This site on a phosphoesterase poses a problem of mixed chemistry. Exposed aromatic and aliphatic side chains lie beside a cluster of acidic ones, so a binder has to cover greasy surface while offering partners to the polar groups it takes away from water. We follow a helical minibinder of 73 residues through a series of mutations. All structures and binding effects here are computed, and none is measured.

Target sequence: MLIGIMSDSHDNLDNIEKAVNIFNQRKVDIVLHAGDLVSPFTANEFEKLKAKFIGVFGNNDGDKPFLIRRFKDIGELHDDPFTFEIDGKKVVLMHAPKFLDELLEDKRYDIVIYGHTHKVDVRKGTSLVINPGECGGWLYGKSTVAILDTKTLNPEIIDL

Starting binder: MKKLKKILKKVKKELDEVFEKYNPEYAGTEGGLATGFVLHLYLDEGLTVEQAIKIAKKMFEQIIRHAIRNANQ

Here is the predicted structure of the unmutated complex.
Amino acid sequence: MLIGIMSDSHDNLDNIEKAVNIFNQRKVDIVLHAGDLVSPFTANEFEKLKAKFIGVFGNNDGDKPFLIRRFKDIGELHDDPFTFEIDGKKVVLMHAPKFLDELLEDKRYDIVIYGHTHKVDVRKGTSLVINPGECGGWLYGKSTVAILDTKTLNPEIIDL
Amino acid sequence: MKKLKKILKKVKKELDEVFEKYNPEYAGTEGGLATGFVLHLYLDEGLTVEQAIKIAKKMFEQIIRHAIRNANQ
Repeated sequence: MLIGIMSDSHDNLDNIEKAVNIFNQRKVDIVLHAGDLVSPFTANEFEKLKAKFIGVFGNNDGDKPFLIRRFKDIGELHDDPFTFEIDGKKVVLMHAPKFLDELLEDKRYDIVIYGHTHKVDVRKGTSLVINPGECGGWLYGKSTVAILDTKTLNPEIIDL
Repeated sequence: MKKLKKILKKVKKELDEVFEKYNPEYAGTEGGLATGFVLHLYLDEGLTVEQAIKIAKKMFEQIIRHAIRNANQ
């Protein structure tokens, strides 16, 4: 299965549009968003996504009820951490992990996805750790998303 | 909070210039989001007010362009 991974889109509608187009062109099965959407107006671009969508809230997602309402027909929004299984892999999706090193030592998850730092982080070990970088790109000028094939566990970082 | 009030006044002035350029019909909620983003960049990310305003104006222009494009479909 192909997983689209993005984070920290921060209302950059041009970059959200680029990400949605890439994920649709690559025919990903599900998109995981690690938080900081921020406004409900981003739903106008995310509704064009053909894949399933699961997101968690980040620290800048201030109006959660409004976001949930606007994303009602797009996908699920949860408080972090959110755990689920894809293709027999145990996944944890979170925004700002308080105890990332301890989480990795616990070895309960096959795939650990987080955001918040706005920095790409790919670590291969007992768990695969992915921060896709920031989709928004407002602060550092570099905008990225990721695609992960569950069969290979080799994430591809894609510049927007 | 005299310093914060001065910052918000400057932000409003800069955003009003963007509104005049593109169409004041898109002023309300989009302006509020851009102002909130300036405060986030300044208070939480440590940018100067000038740096934060520059970035937030770009975000605001994107919101307006997307709104105009959607209205013309």

At the start, binder helix 2 reaches the target's Phe41 and its loop residues Trp138 and Leu139. Helix 3 runs from Trp138 to the target's acidic Asp14, Glu17 and Glu45. Each design is made from the running best and compared with it.

## Design 1: position 63

I63T scores below the running best, which is the starting binder. Ile63, in binder helix 3, only grazes target Leu13. Threonine keeps the branched shape but adds a hydroxyl, perhaps unwelcome beside a leucine. The variant cannot be placed reliably on the target, so this remains an inference.

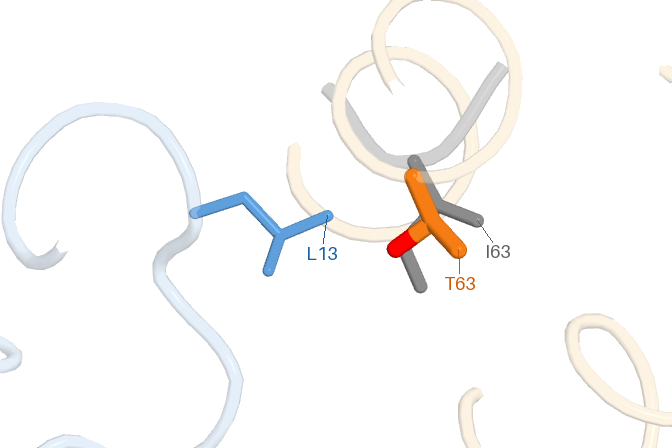
I63T near target Leu13, with the old side chain gray, the new one orange and target residues blue. Dashes in these pictures mark polar contacts in a single prediction; the discussion ignores those that don't recur across predictions.

## Design 2: positions 45, 59 and 69

E45I, M59L and R69Q together give a predicted loss. Binder Glu45, in helix 2, rests against target Leu139. In helix 3, Met59 touches target Asp11 and Trp138, and Arg69 forms salt bridges with target Glu17 and Glu45. Glutamine gives up that charge, a plausible cost, but the new pose is uncertain and the three effects cannot be separated.

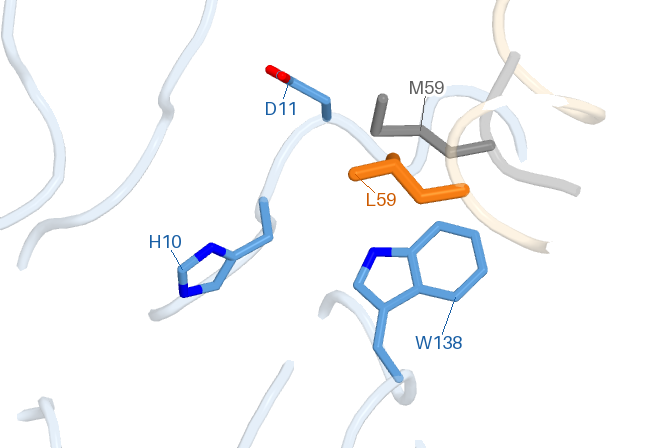
M59L with target His10, Asp11 and Trp138.

## Design 3: position 55

With I55E, predicted binding is reduced. Ile55 in binder helix 3 lies against target Trp138. No dependable pose emerges, but a carboxylate is costly to strip of water and probably covers an indole ring poorly.

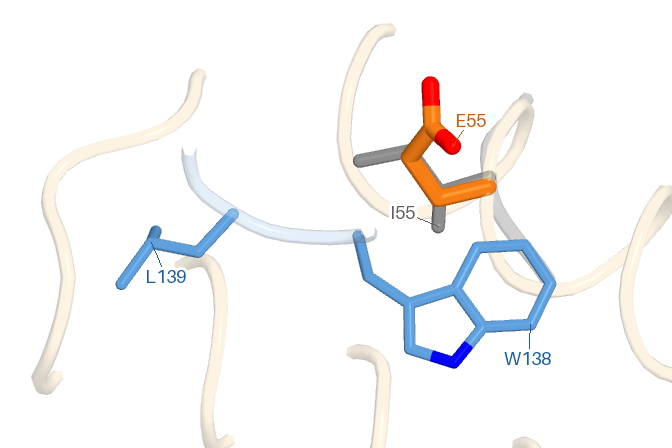
I55E beside target Trp138 and Leu139.

## Design 4: positions 29, 59 and 69

The combination T29W, M59W and R69N scores below the running best. Binder Thr29, in helix 2, contacts target Phe41. Tryptophans here and at 59 could crowd the interface, while Asn69 cannot form the arginine's salt bridges. Without a trustworthy pose, any of these may be responsible.

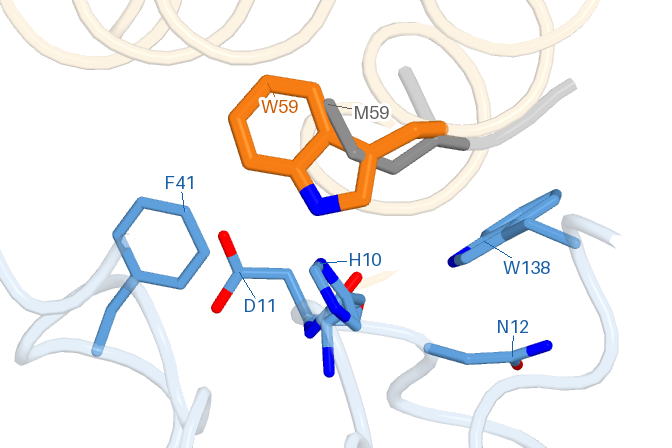
M59W among target His10, Asp11, Asn12, Phe41 and Trp138.

## Design 5: positions 47, 62 and 69

A predicted loss follows L47V, Q62R and R69P. Binder Leu47, in a loop, touches target Leu139. Gln62 in helix 3 hydrogen bonds to target Asn12 and Asp14 and to the backbone of Leu13 and Asp14. Arginine may not reproduce that arrangement, and proline at 69 removes a charge and tends to break helices. The resulting pose is unresolved.

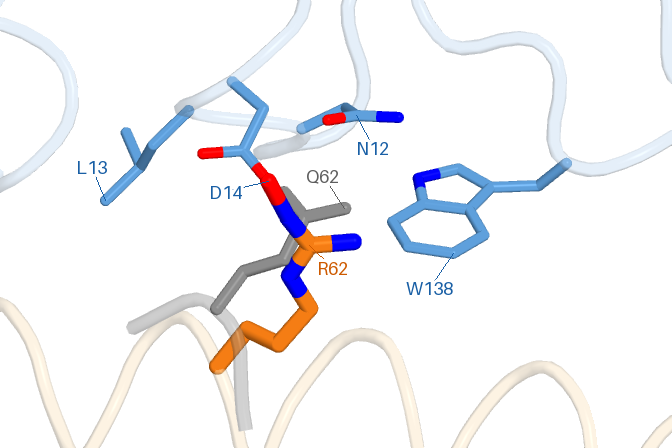
Q62R with target Asn12, Leu13, Asp14 and Trp138.

## Design 6: positions 47, 55 and 59

L47Y, I55Q and M59E reduce predicted binding. The binder's original residues give nonpolar cover to target Leu139 and Trp138. All the replacements are more polar, and Glu59 would bring negative charge near target Asp11. These are possible causes only, since the variant has no reliable placement.

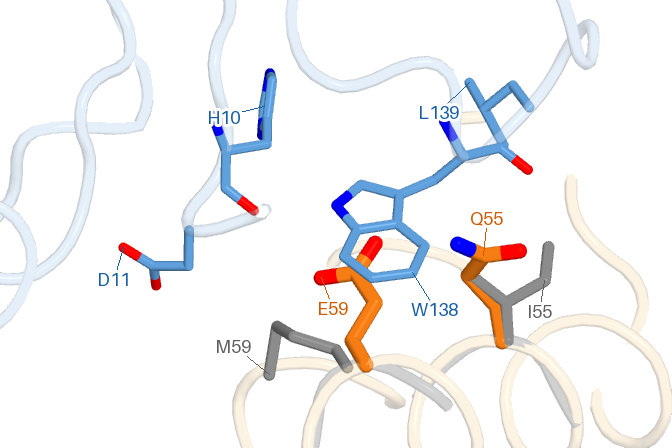
M59E and I55Q, laid onto the earlier design's pose, with target His10, Asp11, Trp138 and Leu139.

## Design 7: positions 37, 55 and 63

F37M, I55E and I63D score below the running best. Binder Phe37, in helix 2, meets target Trp138, and methionine removes that aromatic pairing. I55E is already unfavorable alone, and Asp63 puts another charge in place of an isoleucine. The pose is again uncertain.

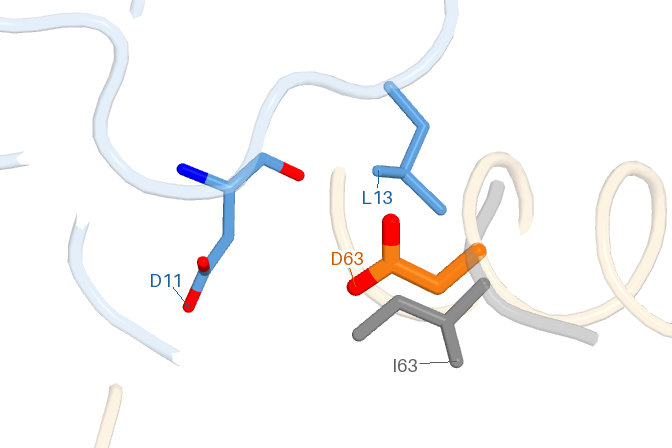
I63D, laid onto the earlier design's pose, near target Asp11 and Leu13.

## Design 8: position 66

H66R brings a predicted loss. His66 in binder helix 3 lies against target Leu13 and hydrogen bonds to target Asp14 and Glu45. Arginine complements those acids in charge, yet yields no convincing pose. The compact ring probably fits a spacing that the longer side chain does not.

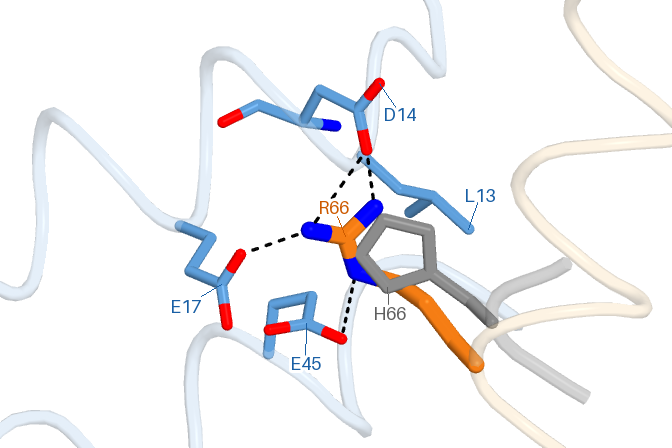
H66R among target Leu13, Asp14, Glu17 and Glu45.

## Design 9: position 63

I63V leaves predicted binding essentially unchanged, and the running best stays. The binder's contact with target Leu13 is marginal to begin with. Valine is close to threonine in size but fares better, suggesting that nonpolar character matters more than length here, although this pose is also unreliable.

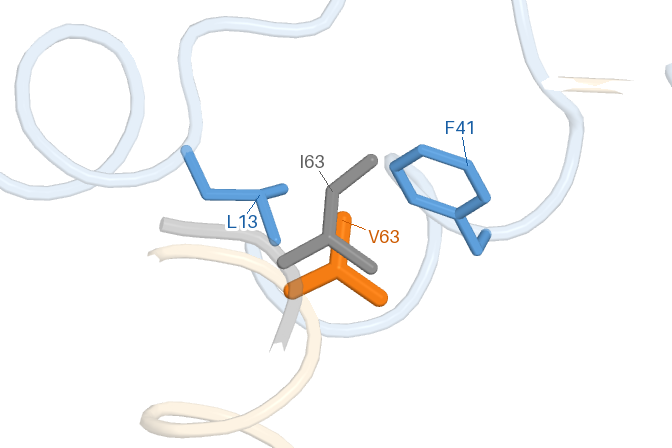
I63V near target Leu13 and Phe41.

## Design 10: position 33

L33E scores about level with the running best and is not kept. Leu33 in binder helix 2 touches target Ser39 and Phe41. Glutamate keeps the Phe41 contact and hydrogen bonds to Ser39, a bond that may just repay the cost of partly burying a charge.

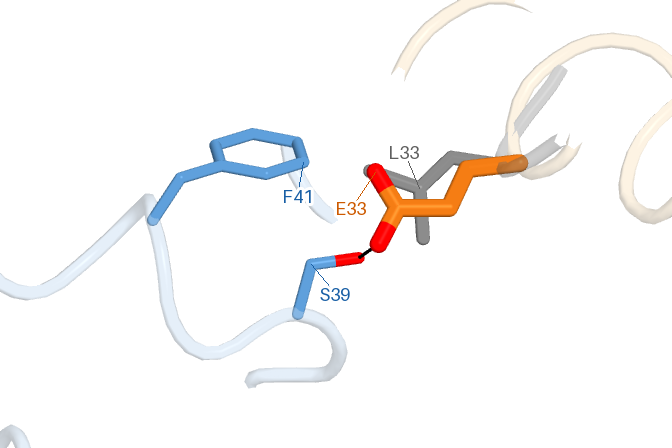
L33E with target Ser39 and Phe41.

## Design 11: positions 37, 59 and 66

Predicted binding is reduced by F37Y, M59R and H66R. The first two alter binder residues touching target Trp138, with no dependable pose to show how. Because H66R is unfavorable by itself, this design says little about its companions.

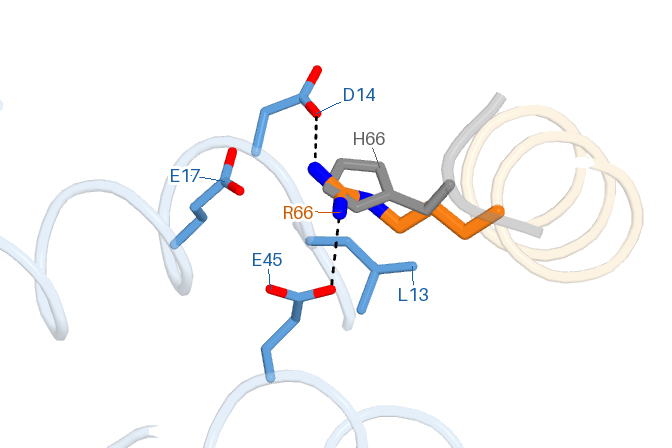
H66R with target Leu13, Asp14, Glu17 and Glu45.

## Design 12: position 69

R69Y scores below the running best. Binder Arg69 lies near the like charge of target Lys48, but pairs with target Glu17 and Glu45. Tyrosine removes both repulsion and attraction. The pose is uncertain, but the outcome suggests that the salt bridges matter more.

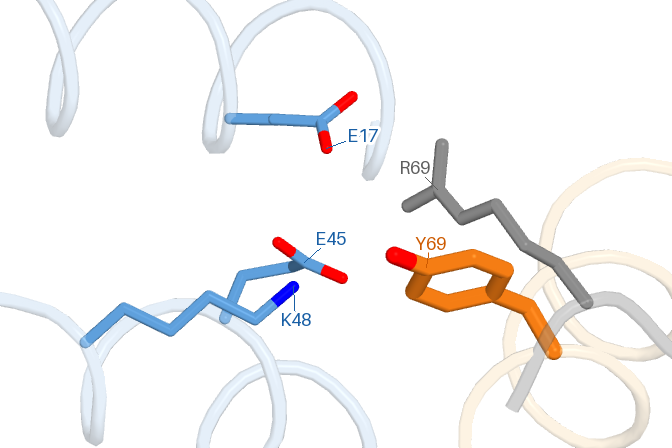
R69Y near target Glu17, Glu45 and Lys48.

## Design 13: position 34

A34Q gives a large predicted gain and becomes the running best. Ala34 in binder helix 2 makes no steady target contact. Glutamine reaches target Asp11, lying against it and hydrogen bonding to it, as suits an amide facing a carboxylate.

Elsewhere, binder Phe19 and Tyr26 gain contact with target Phe41, and Tyr26 with Pro40 too. Binder Leu33 leaves Phe41, and Met59 leaves Asp11. The new bond may help seat the whole binder differently.

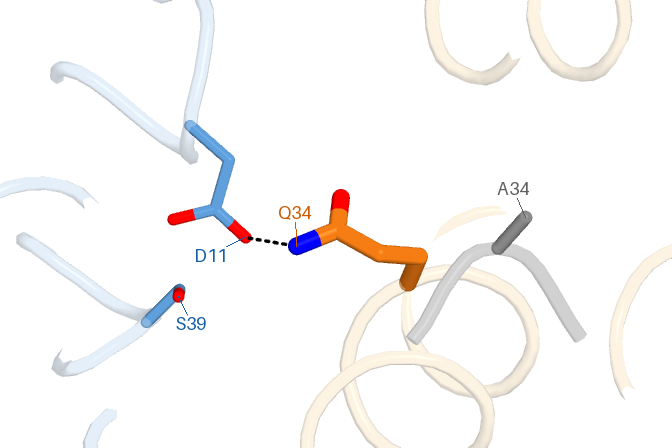
A34Q with target Asp11 and Ser39.

## Design 14: positions 33, 34 and 55

L33I, Q34N and I55T score far below the new running best, and the pose becomes unreliable. Asparagine keeps the amide at binder position 34 but may be too short to reach target Asp11. Ile33 changes the shape facing target Ser39, and Thr55 offers Trp138 less nonpolar surface, so the cause may be shared.

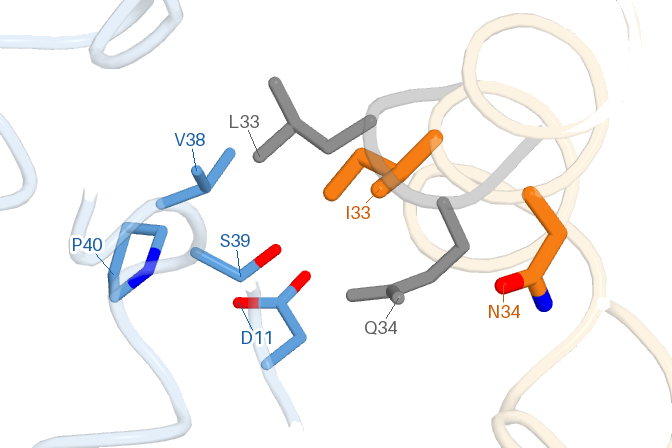
L33I and Q34N near target Asp11, Val38, Ser39 and Pro40.

## Design 15: positions 37, 57 and 59

With F37Y, K57L and M59K, predicted binding is greatly improved, and all three carry forward. Binder Tyr37 keeps the phenylalanine's contacts with target His10 and Trp138. Lys59, like methionine, lies along Trp138, but its amino group adds a hydrogen bond to the His10 backbone. Position 57 in helix 3 has no steady target contact before or after, while binder Asn70 now meets target Asn44. The lysine's double role is an appealing explanation, though no design isolates it.

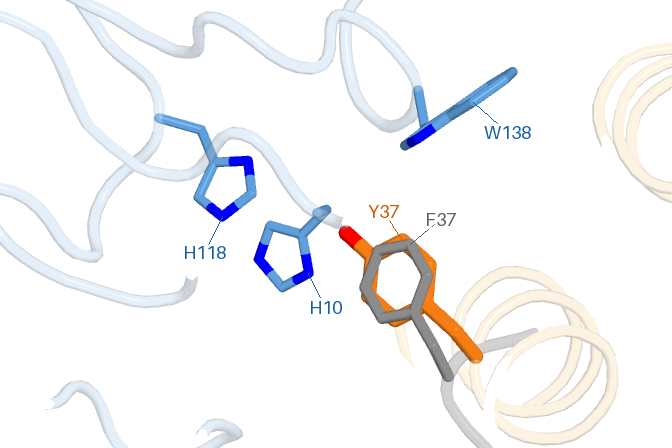
F37Y with target His10, His118 and Trp138.

## Design 16: positions 33, 62 and 67

L33T, Q62L and A67W produce a predicted loss. Binder Thr33 only brushes target Val38 and Ser39, where leucine sits snugly. Leu62 adds contact with target Trp138 but forfeits the hydrogen bonds to Asn12 and the Leu13 backbone. Trp67, in helix 3, covers target Phe41 and Asn44, whereas alanine hardly reaches Phe41. The added surface apparently fails to offset what is given up.

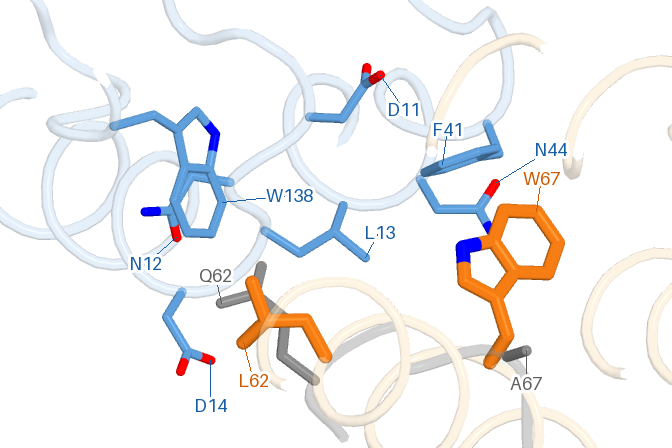
Q62L and A67W with target Asn12, Leu13, Asp14, Phe41, Asn44 and Trp138.

## Design 17: positions 26, 37 and 63

Y26E, Y37G and I63V score far below the running best. Tyr26, in a binder loop, touches target Pro40, Phe41 and Phe66 and hydrogen bonds to Arg70. Glutamate makes a salt bridge with Arg70 but loses Pro40. Gly37 abandons target His10 and Trp138, and binder Gln34 loses its bond to Asp11. I63V alone was neutral on the starting binder, so removing the two rings is the likelier cause.

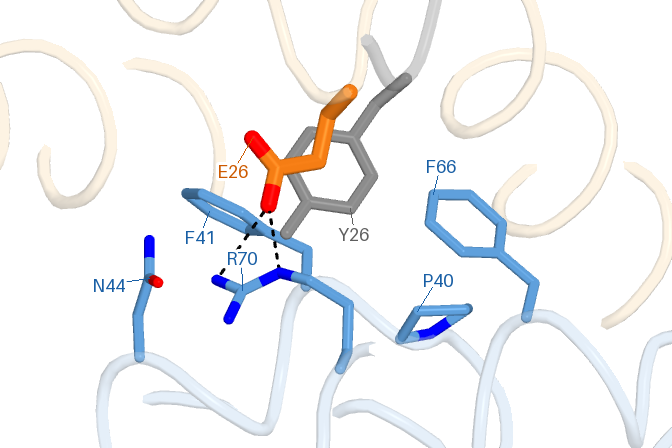
Y26E among target Pro40, Phe41, Asn44, Phe66 and Arg70.

## Design 18: positions 23, 30 and 64

N23F, E30T and I64K give a predicted gain and are kept. In a binder loop, Phe23 settles against target Phe41, which asparagine only skims. Thr30 in helix 2 retains the glutamate's hydrogen bond to target Ser39 without its charge. Position 64 in helix 3 has no steady target contact either way. Binder Glu25 also gains a salt bridge with target Arg69, and Ala67 closes on Phe41, while Asn70 leaves Asn44. Better cover of Phe41 may explain the gain, but the mutations are only tested together.

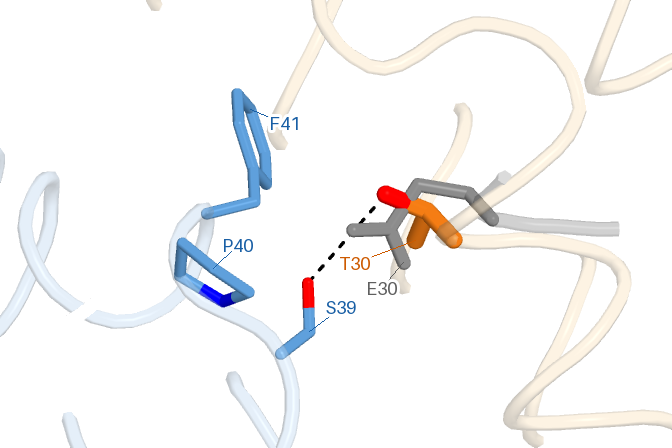
E30T with target Ser39, Pro40 and Phe41.

## What this target wants

Design 18 is the overall best, scoring far above the start with a confidently predicted interface. It carries N23F, E30T, A34Q, F37Y, K57L, M59K and I64K.

Final binder: MKKLKKILKKVKKELDEVFEKYFPEYAGTTGGLQTGYVLHLYLDEGLTVEQAIKIALKKFEQIKRHAIRNANQ

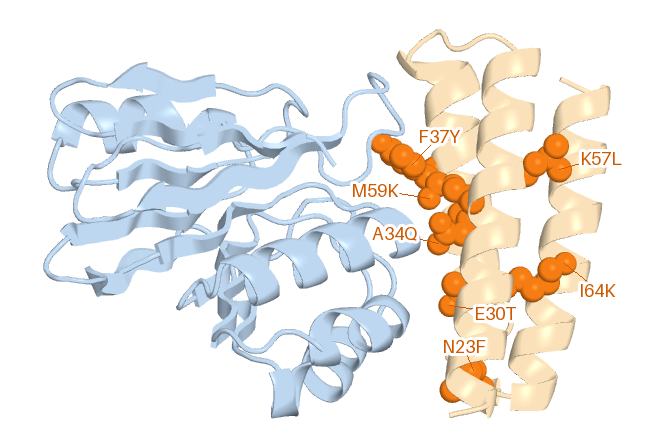
The final complex, with the target pale blue, the binder pale orange and side chains that differ from the start as orange spheres.

The predictions favor nonpolar cover for two patches. Binder Phe19, Phe23 and Tyr26 gather around target Phe41. Binder Tyr37, Leu41, Ile55 and the carbon chains of Lys58 and Lys59 surround target Trp138.

They also favor polar groups of the right reach. Glutamine at binder position 34, facing target Asp11, is the only large gain traced to one mutation. Binder Thr30 bonds to target Ser39, Lys59 to the His10 backbone, and Gln62 to the stretch from Asn12 to Asp14. Binder His66, Arg65 and Arg69 serve the acidic cluster.

On the binder, the predictions argue against glutamate at 55, threonine at 63, arginine at 66 and tyrosine in place of Arg69. Less directly, because the evidence comes from combined mutations, they discourage shortening Gln34, replacing Gln62, or removing the rings at 26 and 37.